A nanobody against a YmaF family protein

The starting design is a nanobody that lies across a largely hydrophobic set of strands and adjoining loops on a YmaF family protein from Heliobacterium mobile. All structures and effects on binding described here are computed, and none has been tested experimentally.

Target: MSMLHTHRFSFLTNRAKNHRHRMSGFTTYKADVPGHRHVFFGSTTLSLDHVHFFTNVTGPPVRVRGGEHFHRMRGRTSFILGHSHAYNGRSQLDRDLPTIR

Starting nanobody: QVQLVESGGGLVQAGGSLRLSCAASESTLINPISGWFRQAPGPEREFVATIFVIGGRIYYRNSVKGRFTISRDNAKNTVYLQMNNMKPEDTAVYYCAALGLHYAEEGNPSLYWGQGTQVTVSS

Structure prediction before any mutation:
Amino acid sequence: MSMLHTHRFSFLTNRAKNHRHRMSGFTTYKADVPGHRHVFFGSTTLSLDHVHFFTNVTGPPVRVRGGEHFHRMRGRTSFILGHSHAYNGRSQLDRDLPTIR
Amino acid sequence: QVQLVESGGGLVQAGGSLRLSCAASESTLINPISGWFRQAPGPEREFVATIFVIGGRIYYRNSVKGRFTISRDNAKNTVYLQMNNMKPEDTAVYYCAALGLHYAEEGNPSLYWGQGTQVTVSS
């Protein structure tokens, strides 16, 4: 049986209009097969009394010593209130959360 | 295509209450993230509230915390905004928005917007 895993993420967007937002949450669950990617989506934190929405697909797994992996997370938030934010972050390692079947 | 239809706007006295609804035409095309925005006479829309369907956070703009409550009925694919203790500064056209399941290949993810519903609070 394939084990499914998820990744926690928490990182700041790039600055736009002299502010940033934090993006945090959990990716969708996927089996740890070569080249797998996760979907992620959510709302940013409140900054300057507003939020942005995001939805995207991670990069492929980036393996670290010990066989665990993370994924790069890159894109742009929704365009809201006359602007959007770029982001270029990474997920936490898969070891930080239990798997499911 | 996803269509969002707002309803429940109208005229209310200061201190009164209104409940806005936002119904979506297809649940399979909407990400589980929805929100409310408003536009008073002036240059910019402002954020009001956002809600996730599952385990997600709810955010409110500071000026409506404690007075407004966002909620969702998943069976009806409908998002609500309960507005209590309303003030003249809440007067605006209220728009609902939802994040689409499709992202823009080279840019920003798609948002779906309703056509808006007028809310007027008299003193």

Numbering is sequential along each chain, with no antibody scheme applied. The binder's CDR1 rests on target F41, CDR2 lies over target V51 and F53, and CDR3 reaches target T55 and the loop around S78. In the framework, F47 meets target L46, H50 and V51, and R61 forms a salt bridge with target D49. Each design mutates the best one so far, called the template.

The first design makes L111->Q in CDR3, where leucine touches target F53, S78 and I80. The modelled interface deteriorates. Glutamine hydrogen-bonds to the backbone of target F79 but leaves F53, and the polar bond probably does not repay the lost hydrophobic contact.

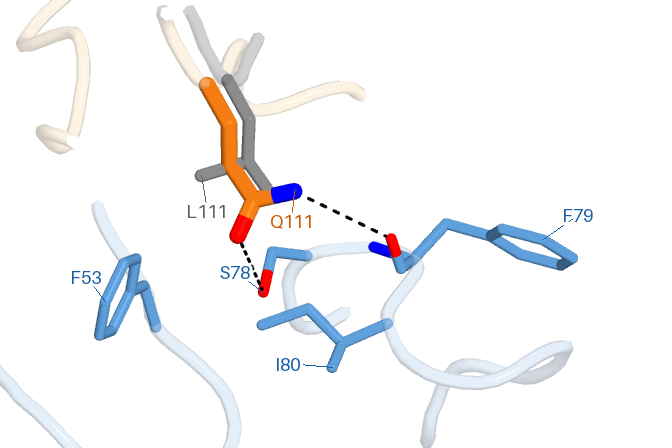
L111->Q near target F53, S78, F79 and I80, with the old side chain gray, the new one orange and the target's residues blue. These views use one predicted model apiece and draw its polar contacts as dashes; the text counts only contacts that most of the models share.

N31->E replaces a CDR1 asparagine that leans on target F41. Here too the modelled interface deteriorates. Glutamate finds no lasting partner, perhaps because a negative charge gains little beside an aromatic ring.

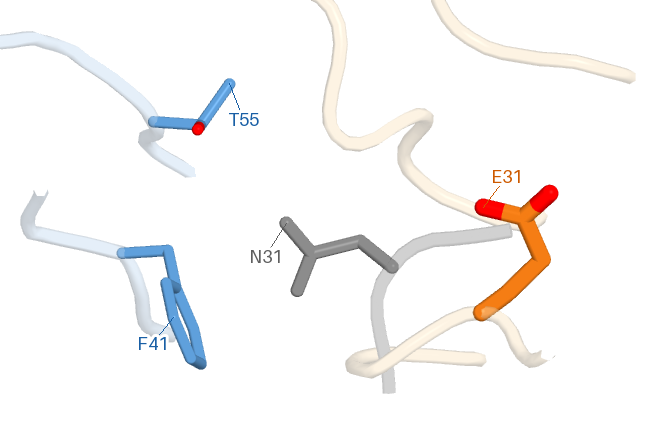
N31->E with target F41 and T55.

In CDR2, T50->I changes a threonine touching target V51 and F53. The result is a poorer modelled interface. Isoleucine keeps F53 but loses V51, and the binder shifts, suggesting that the extra bulk is hard to accommodate.

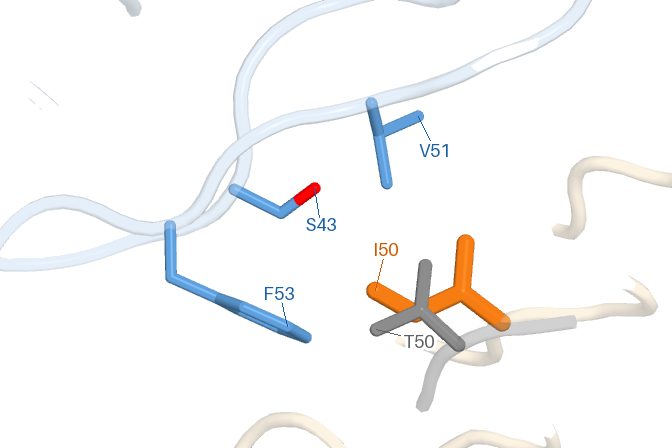
T50->I with target S43, V51 and F53.

P32->F exchanges a CDR1 proline that sits against target F41. The modelled interface improves, and this design becomes the template. Phenylalanine keeps the contact, plausibly offering F41 a broader, aromatic surface. The binder also resettles, bringing its F37 to target F53, E44 to target L81 and L99 to target F41, so the gain may not be purely local.

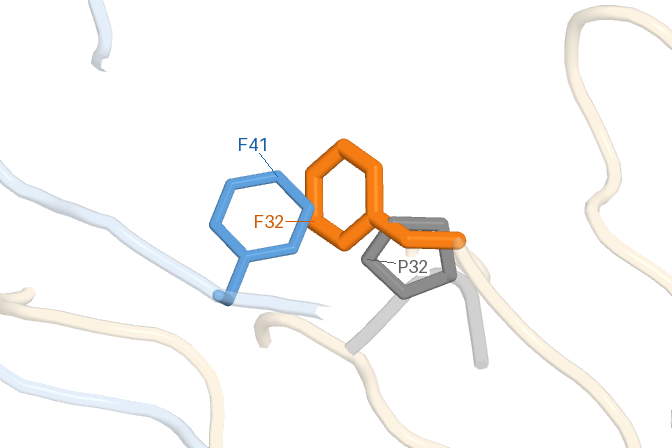
P32->F beside target F41.

Next door, binder I33 covers target G42, S43 and F53. With I33->T the modelled interface is essentially unchanged, and the template stays. Threonine retains only F53, so a compact, branched side chain reaching that ring may be enough.

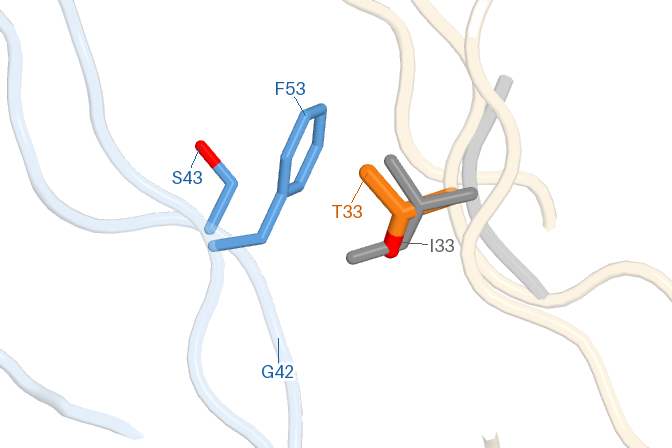
I33->T with target G42, S43 and F53.

I33->N/P109->G alters the same isoleucine along with a CDR3 proline, which in the template touches target F41 and makes a backbone hydrogen bond to T55. The modelled interface deteriorates sharply. Asparagine bonds to the backbone of target G42 but abandons F53, glycine only grazes T55, and binder F32 comes off F41. Either mutation could be responsible.

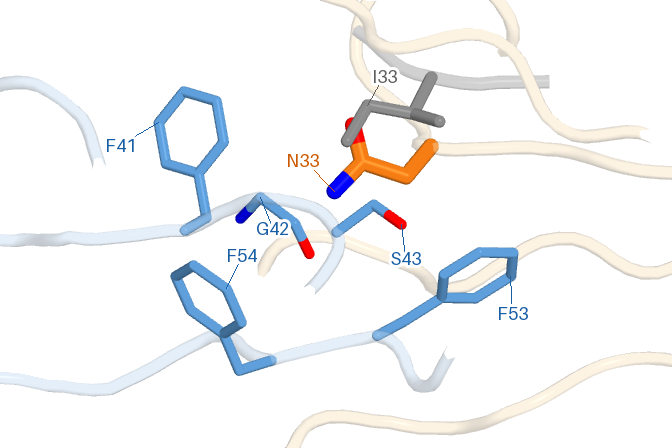
I33->N from the double mutant, with target F41, G42, S43 and F53.

F32->Y adds a hydroxyl to the ring lying against target F41. The modelled interface holds steady, and the template keeps phenylalanine. Tyrosine makes the same contact, which suggests that the ring matters and the hydroxyl adds little.

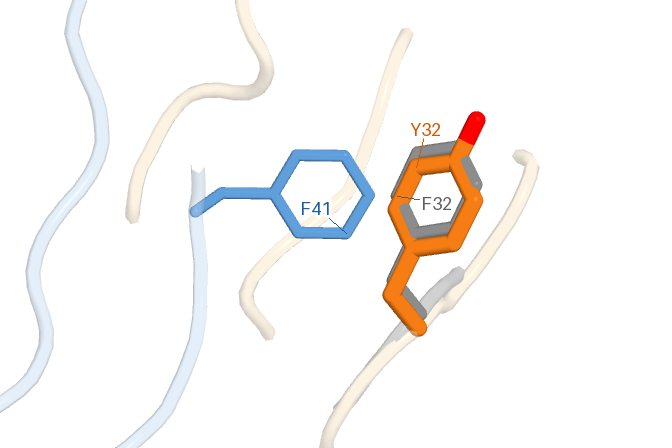
F32->Y beside target F41.

I33->Y/P109->K replaces both the isoleucine over target G42, S43 and F53 and the proline at target F41 and T55. A large deterioration of the modelled interface follows. The binder cannot be placed reliably, leaving no new contacts to interpret.

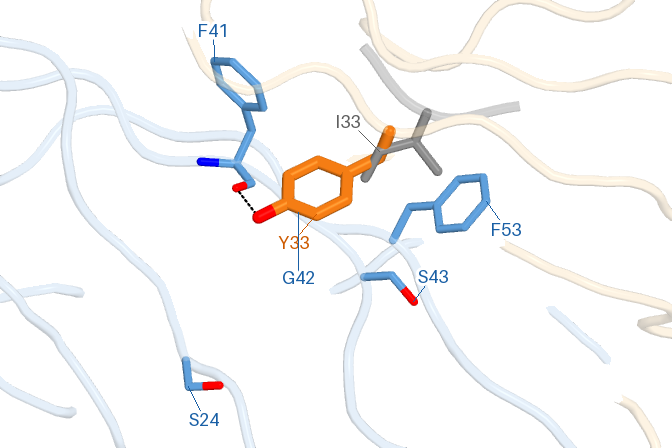
I33->Y from the double mutant, with target F41, G42, S43 and F53.

I33->Y is then made alone, at the same site over target G42, S43 and F53. Again the modelled interface deteriorates greatly. Tyrosine touches S43 and F53 but not G42. Since threonine gives up G42 harmlessly, the likelier problem is a ring too large for the space.

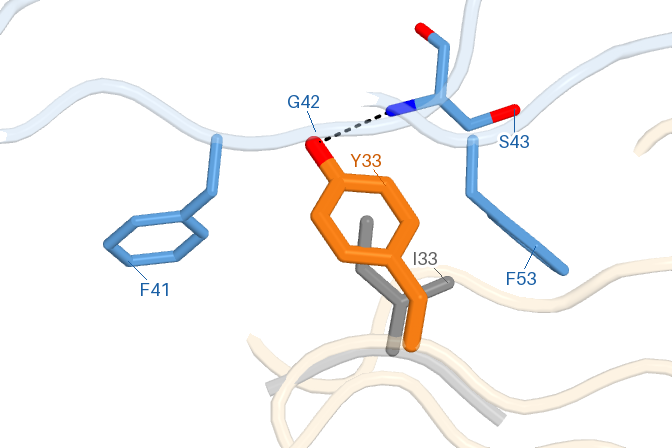
I33->Y with target F41, G42, S43 and F53.

In the template, binder N108 touches target V39 and N56 and hydrogen-bonds to T55, including its backbone. N108->Q leaves the modelled interface much as it was and is not adopted. The longer amide keeps the bond to the T55 backbone and stays against V39 and N56, which probably preserves what matters.

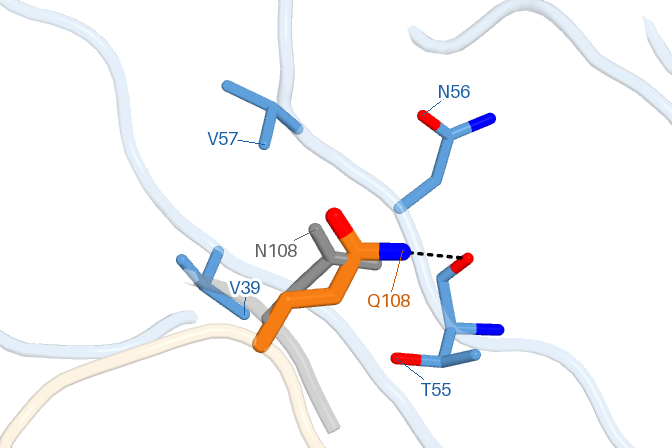
N108->Q with target V39, T55, N56 and V57.

P109->L changes only the proline that meets target F41 and bonds to T55. The modelled interface deteriorates severely, and no dependable binding position emerges. Leucine is also hydrophobic, so proline's contribution may be its compact shape and its restraint on the CDR3 backbone.

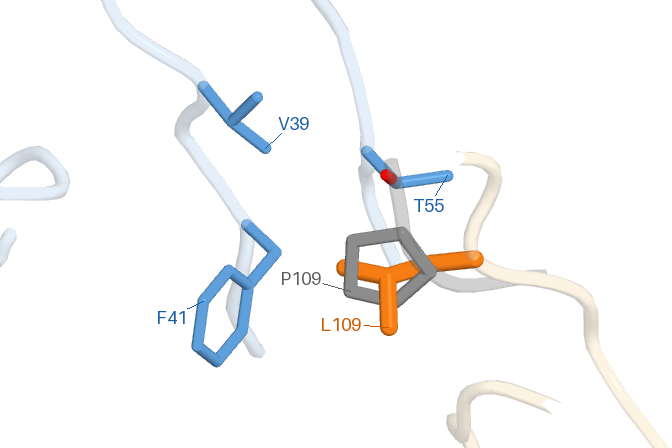
P109->L with target V39, F41 and T55.

T50->R puts a long, charged side chain where threonine now touches only target F53. This makes the modelled interface far worse. Arginine hydrogen-bonds to target S43 and leaves F53, while binder N108 loses its bond to the T55 backbone. As with isoleucine, the site appears to want something smaller.

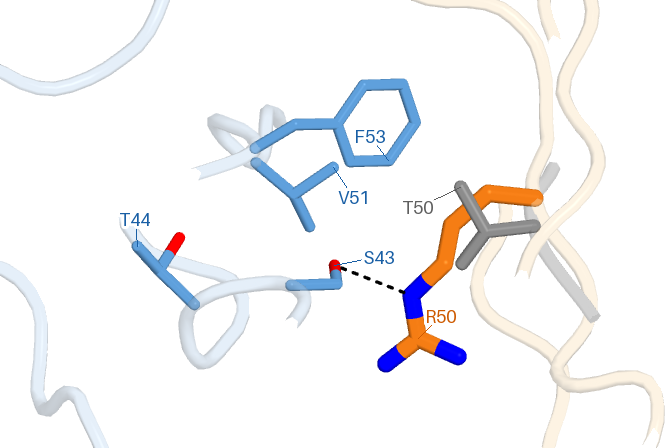
T50->R with target S43, T44, V51 and F53.

Y59->I/E106->T changes a CDR2 tyrosine resting on target L46 and V51, and a CDR3 glutamate with no stable target contact. The modelled interface improves, and both mutations enter the template. Isoleucine keeps both partners, while T106 remains unengaged. Binder F52 regains target G42, and N62 adds a hydrogen bond to target D49. Less bulk at 59 may allow closer seating, but removing the charge at 106 could also contribute.

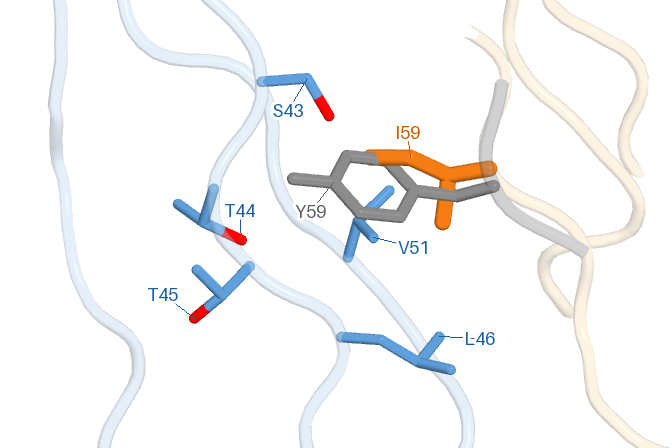
Y59->I from the double mutant, with target T44, T45, L46 and V51.

L111->W enlarges a residue whose only partner in the template is target F53. The modelled interface deteriorates drastically, with no trustworthy placement of the binder. Tryptophan may simply not fit where leucine does.

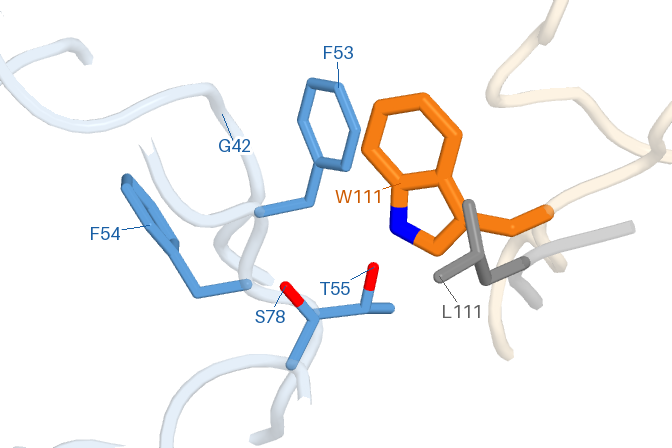
L111->W with target F53, F54, T55 and S78.

I59->T shrinks the side chain lying against target L46 and V51. The modelled interface improves, so threonine is carried forward. It touches only L46, and the contacts do not explain the gain, although a smaller, more polar residue might suit the edge of the interface.

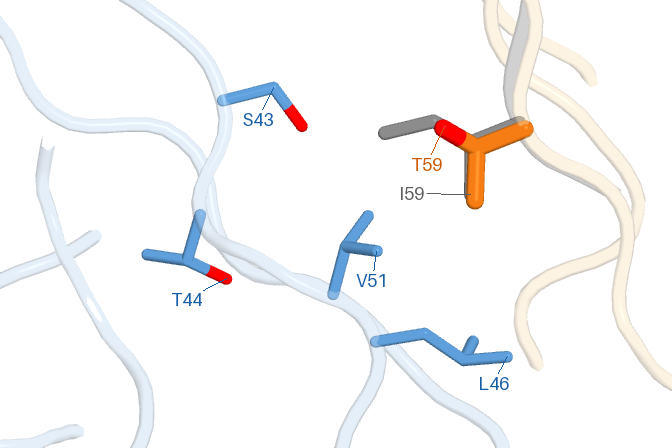
I59->T with target S43, T44, L46 and V51.

P109->V/L111->Y replaces the proline at target F41 and T55 together with the leucine at target F53. The modelled interface deteriorates heavily. Valine keeps proline's contacts, and tyrosine spreads over target F53, F54, T55 and S78, bonding to the F53 backbone. However, binder N108 loses target V39 and its hydrogen bonds to T55. The pair seems to gain local contact at the expense of the loop's anchoring.

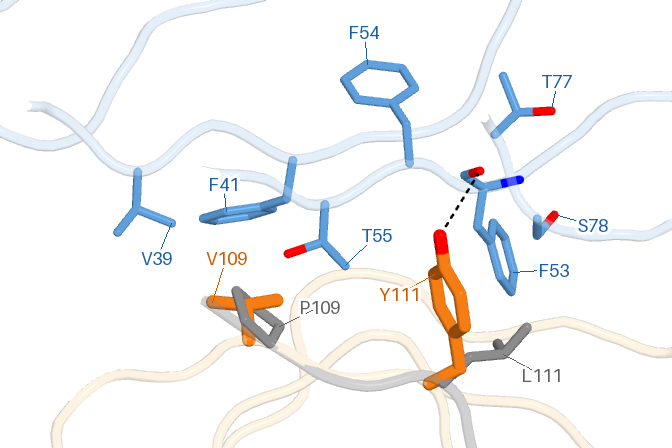
P109->V/L111->Y with target V39, F41, F53, F54, T55 and S78.

F32->L/T59->L puts leucine in place of the ring on target F41 and the threonine on target L46. The modelled interface deteriorates markedly. L32 still reaches F41, but L59 leaves L46 and only brushes target T44 and V51. Hydrogen bonds from binder N62 to target D49 and from N108 to the T55 backbone are lost. The binder probably seats less well, though the two effects cannot be separated.

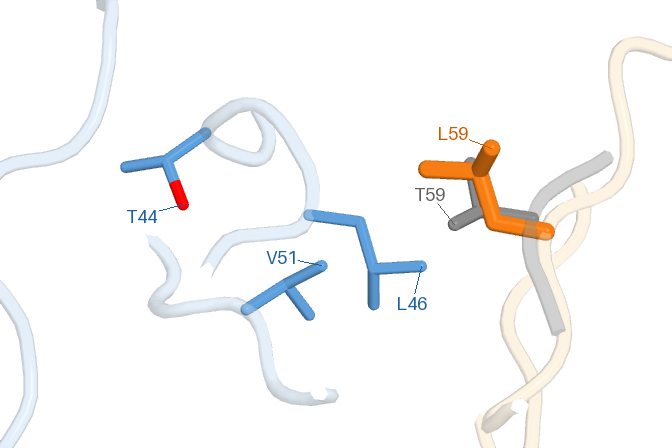
T59->L from the double mutant, with target T44, L46 and V51.

F32->H/P109->G changes two residues that both touch target F41, the proline also bonding to T55. There is a steep deterioration in the modelled interface. Histidine stays on F41, whereas glycine hardly reaches T55 and the backbone bond passes to binder G107. Binder N62 also loosens from target D49. A more flexible CDR3 is a plausible cause, but histidine may share the blame.

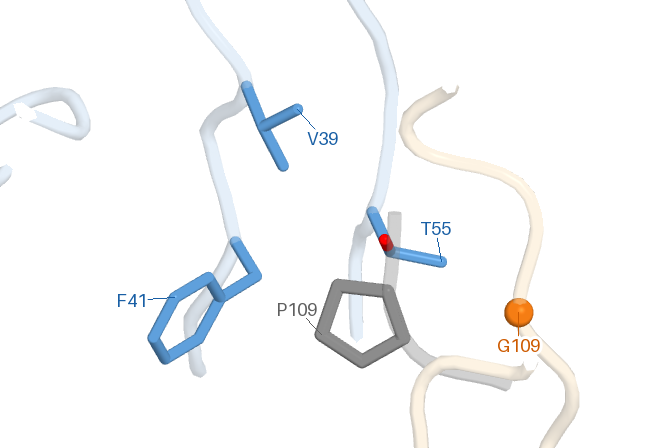
P109->G from the double mutant, with target V39, F41 and T55.

The best design overall carries P32->F/Y59->T/E106->T. Its interface is confidently predicted and is far better in the models than that of the start.

Final nanobody: QVQLVESGGGLVQAGGSLRLSCAASESTLINFISGWFRQAPGPEREFVATIFVIGGRITYRNSVKGRFTISRDNAKNTVYLQMNNMKPEDTAVYYCAALGLHYAETGNPSLYWGQGTQVTVSS

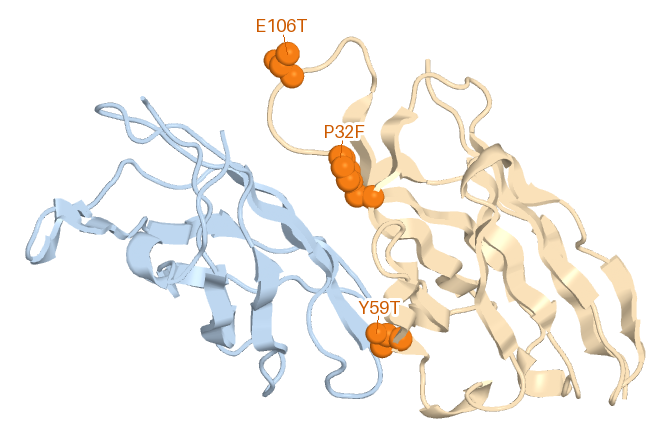
The final complex, with the target pale blue, the binder pale orange and side chains that differ from the start as orange spheres.

The predictions favor a binder that covers target F41 and F53 with side chains of well-matched size. F41 is best served by phenylalanine or tyrosine at binder position 32, alongside proline at 109. F53 is served by isoleucine or threonine at 33, threonine at 50 and leucine at 111. An amide at 108, either asparagine or glutamine, joins P109 in hydrogen-bonding to target T55, and a small threonine at 59 suits target L46. Framework F47 against the target's L46, H50 and V51, and R61 and N62 at its D49, support the interface, though none of these is tested by mutation.

The predictions disfavor large aromatics at 33 and 111, glutamine at 111, larger residues at 50 and glutamate at 31. Every design lacking P109 fares far worse, although only leucine is tried there alone. Above all, a new hydrogen bond does not appear to be worth giving up hydrophobic contact with target F53.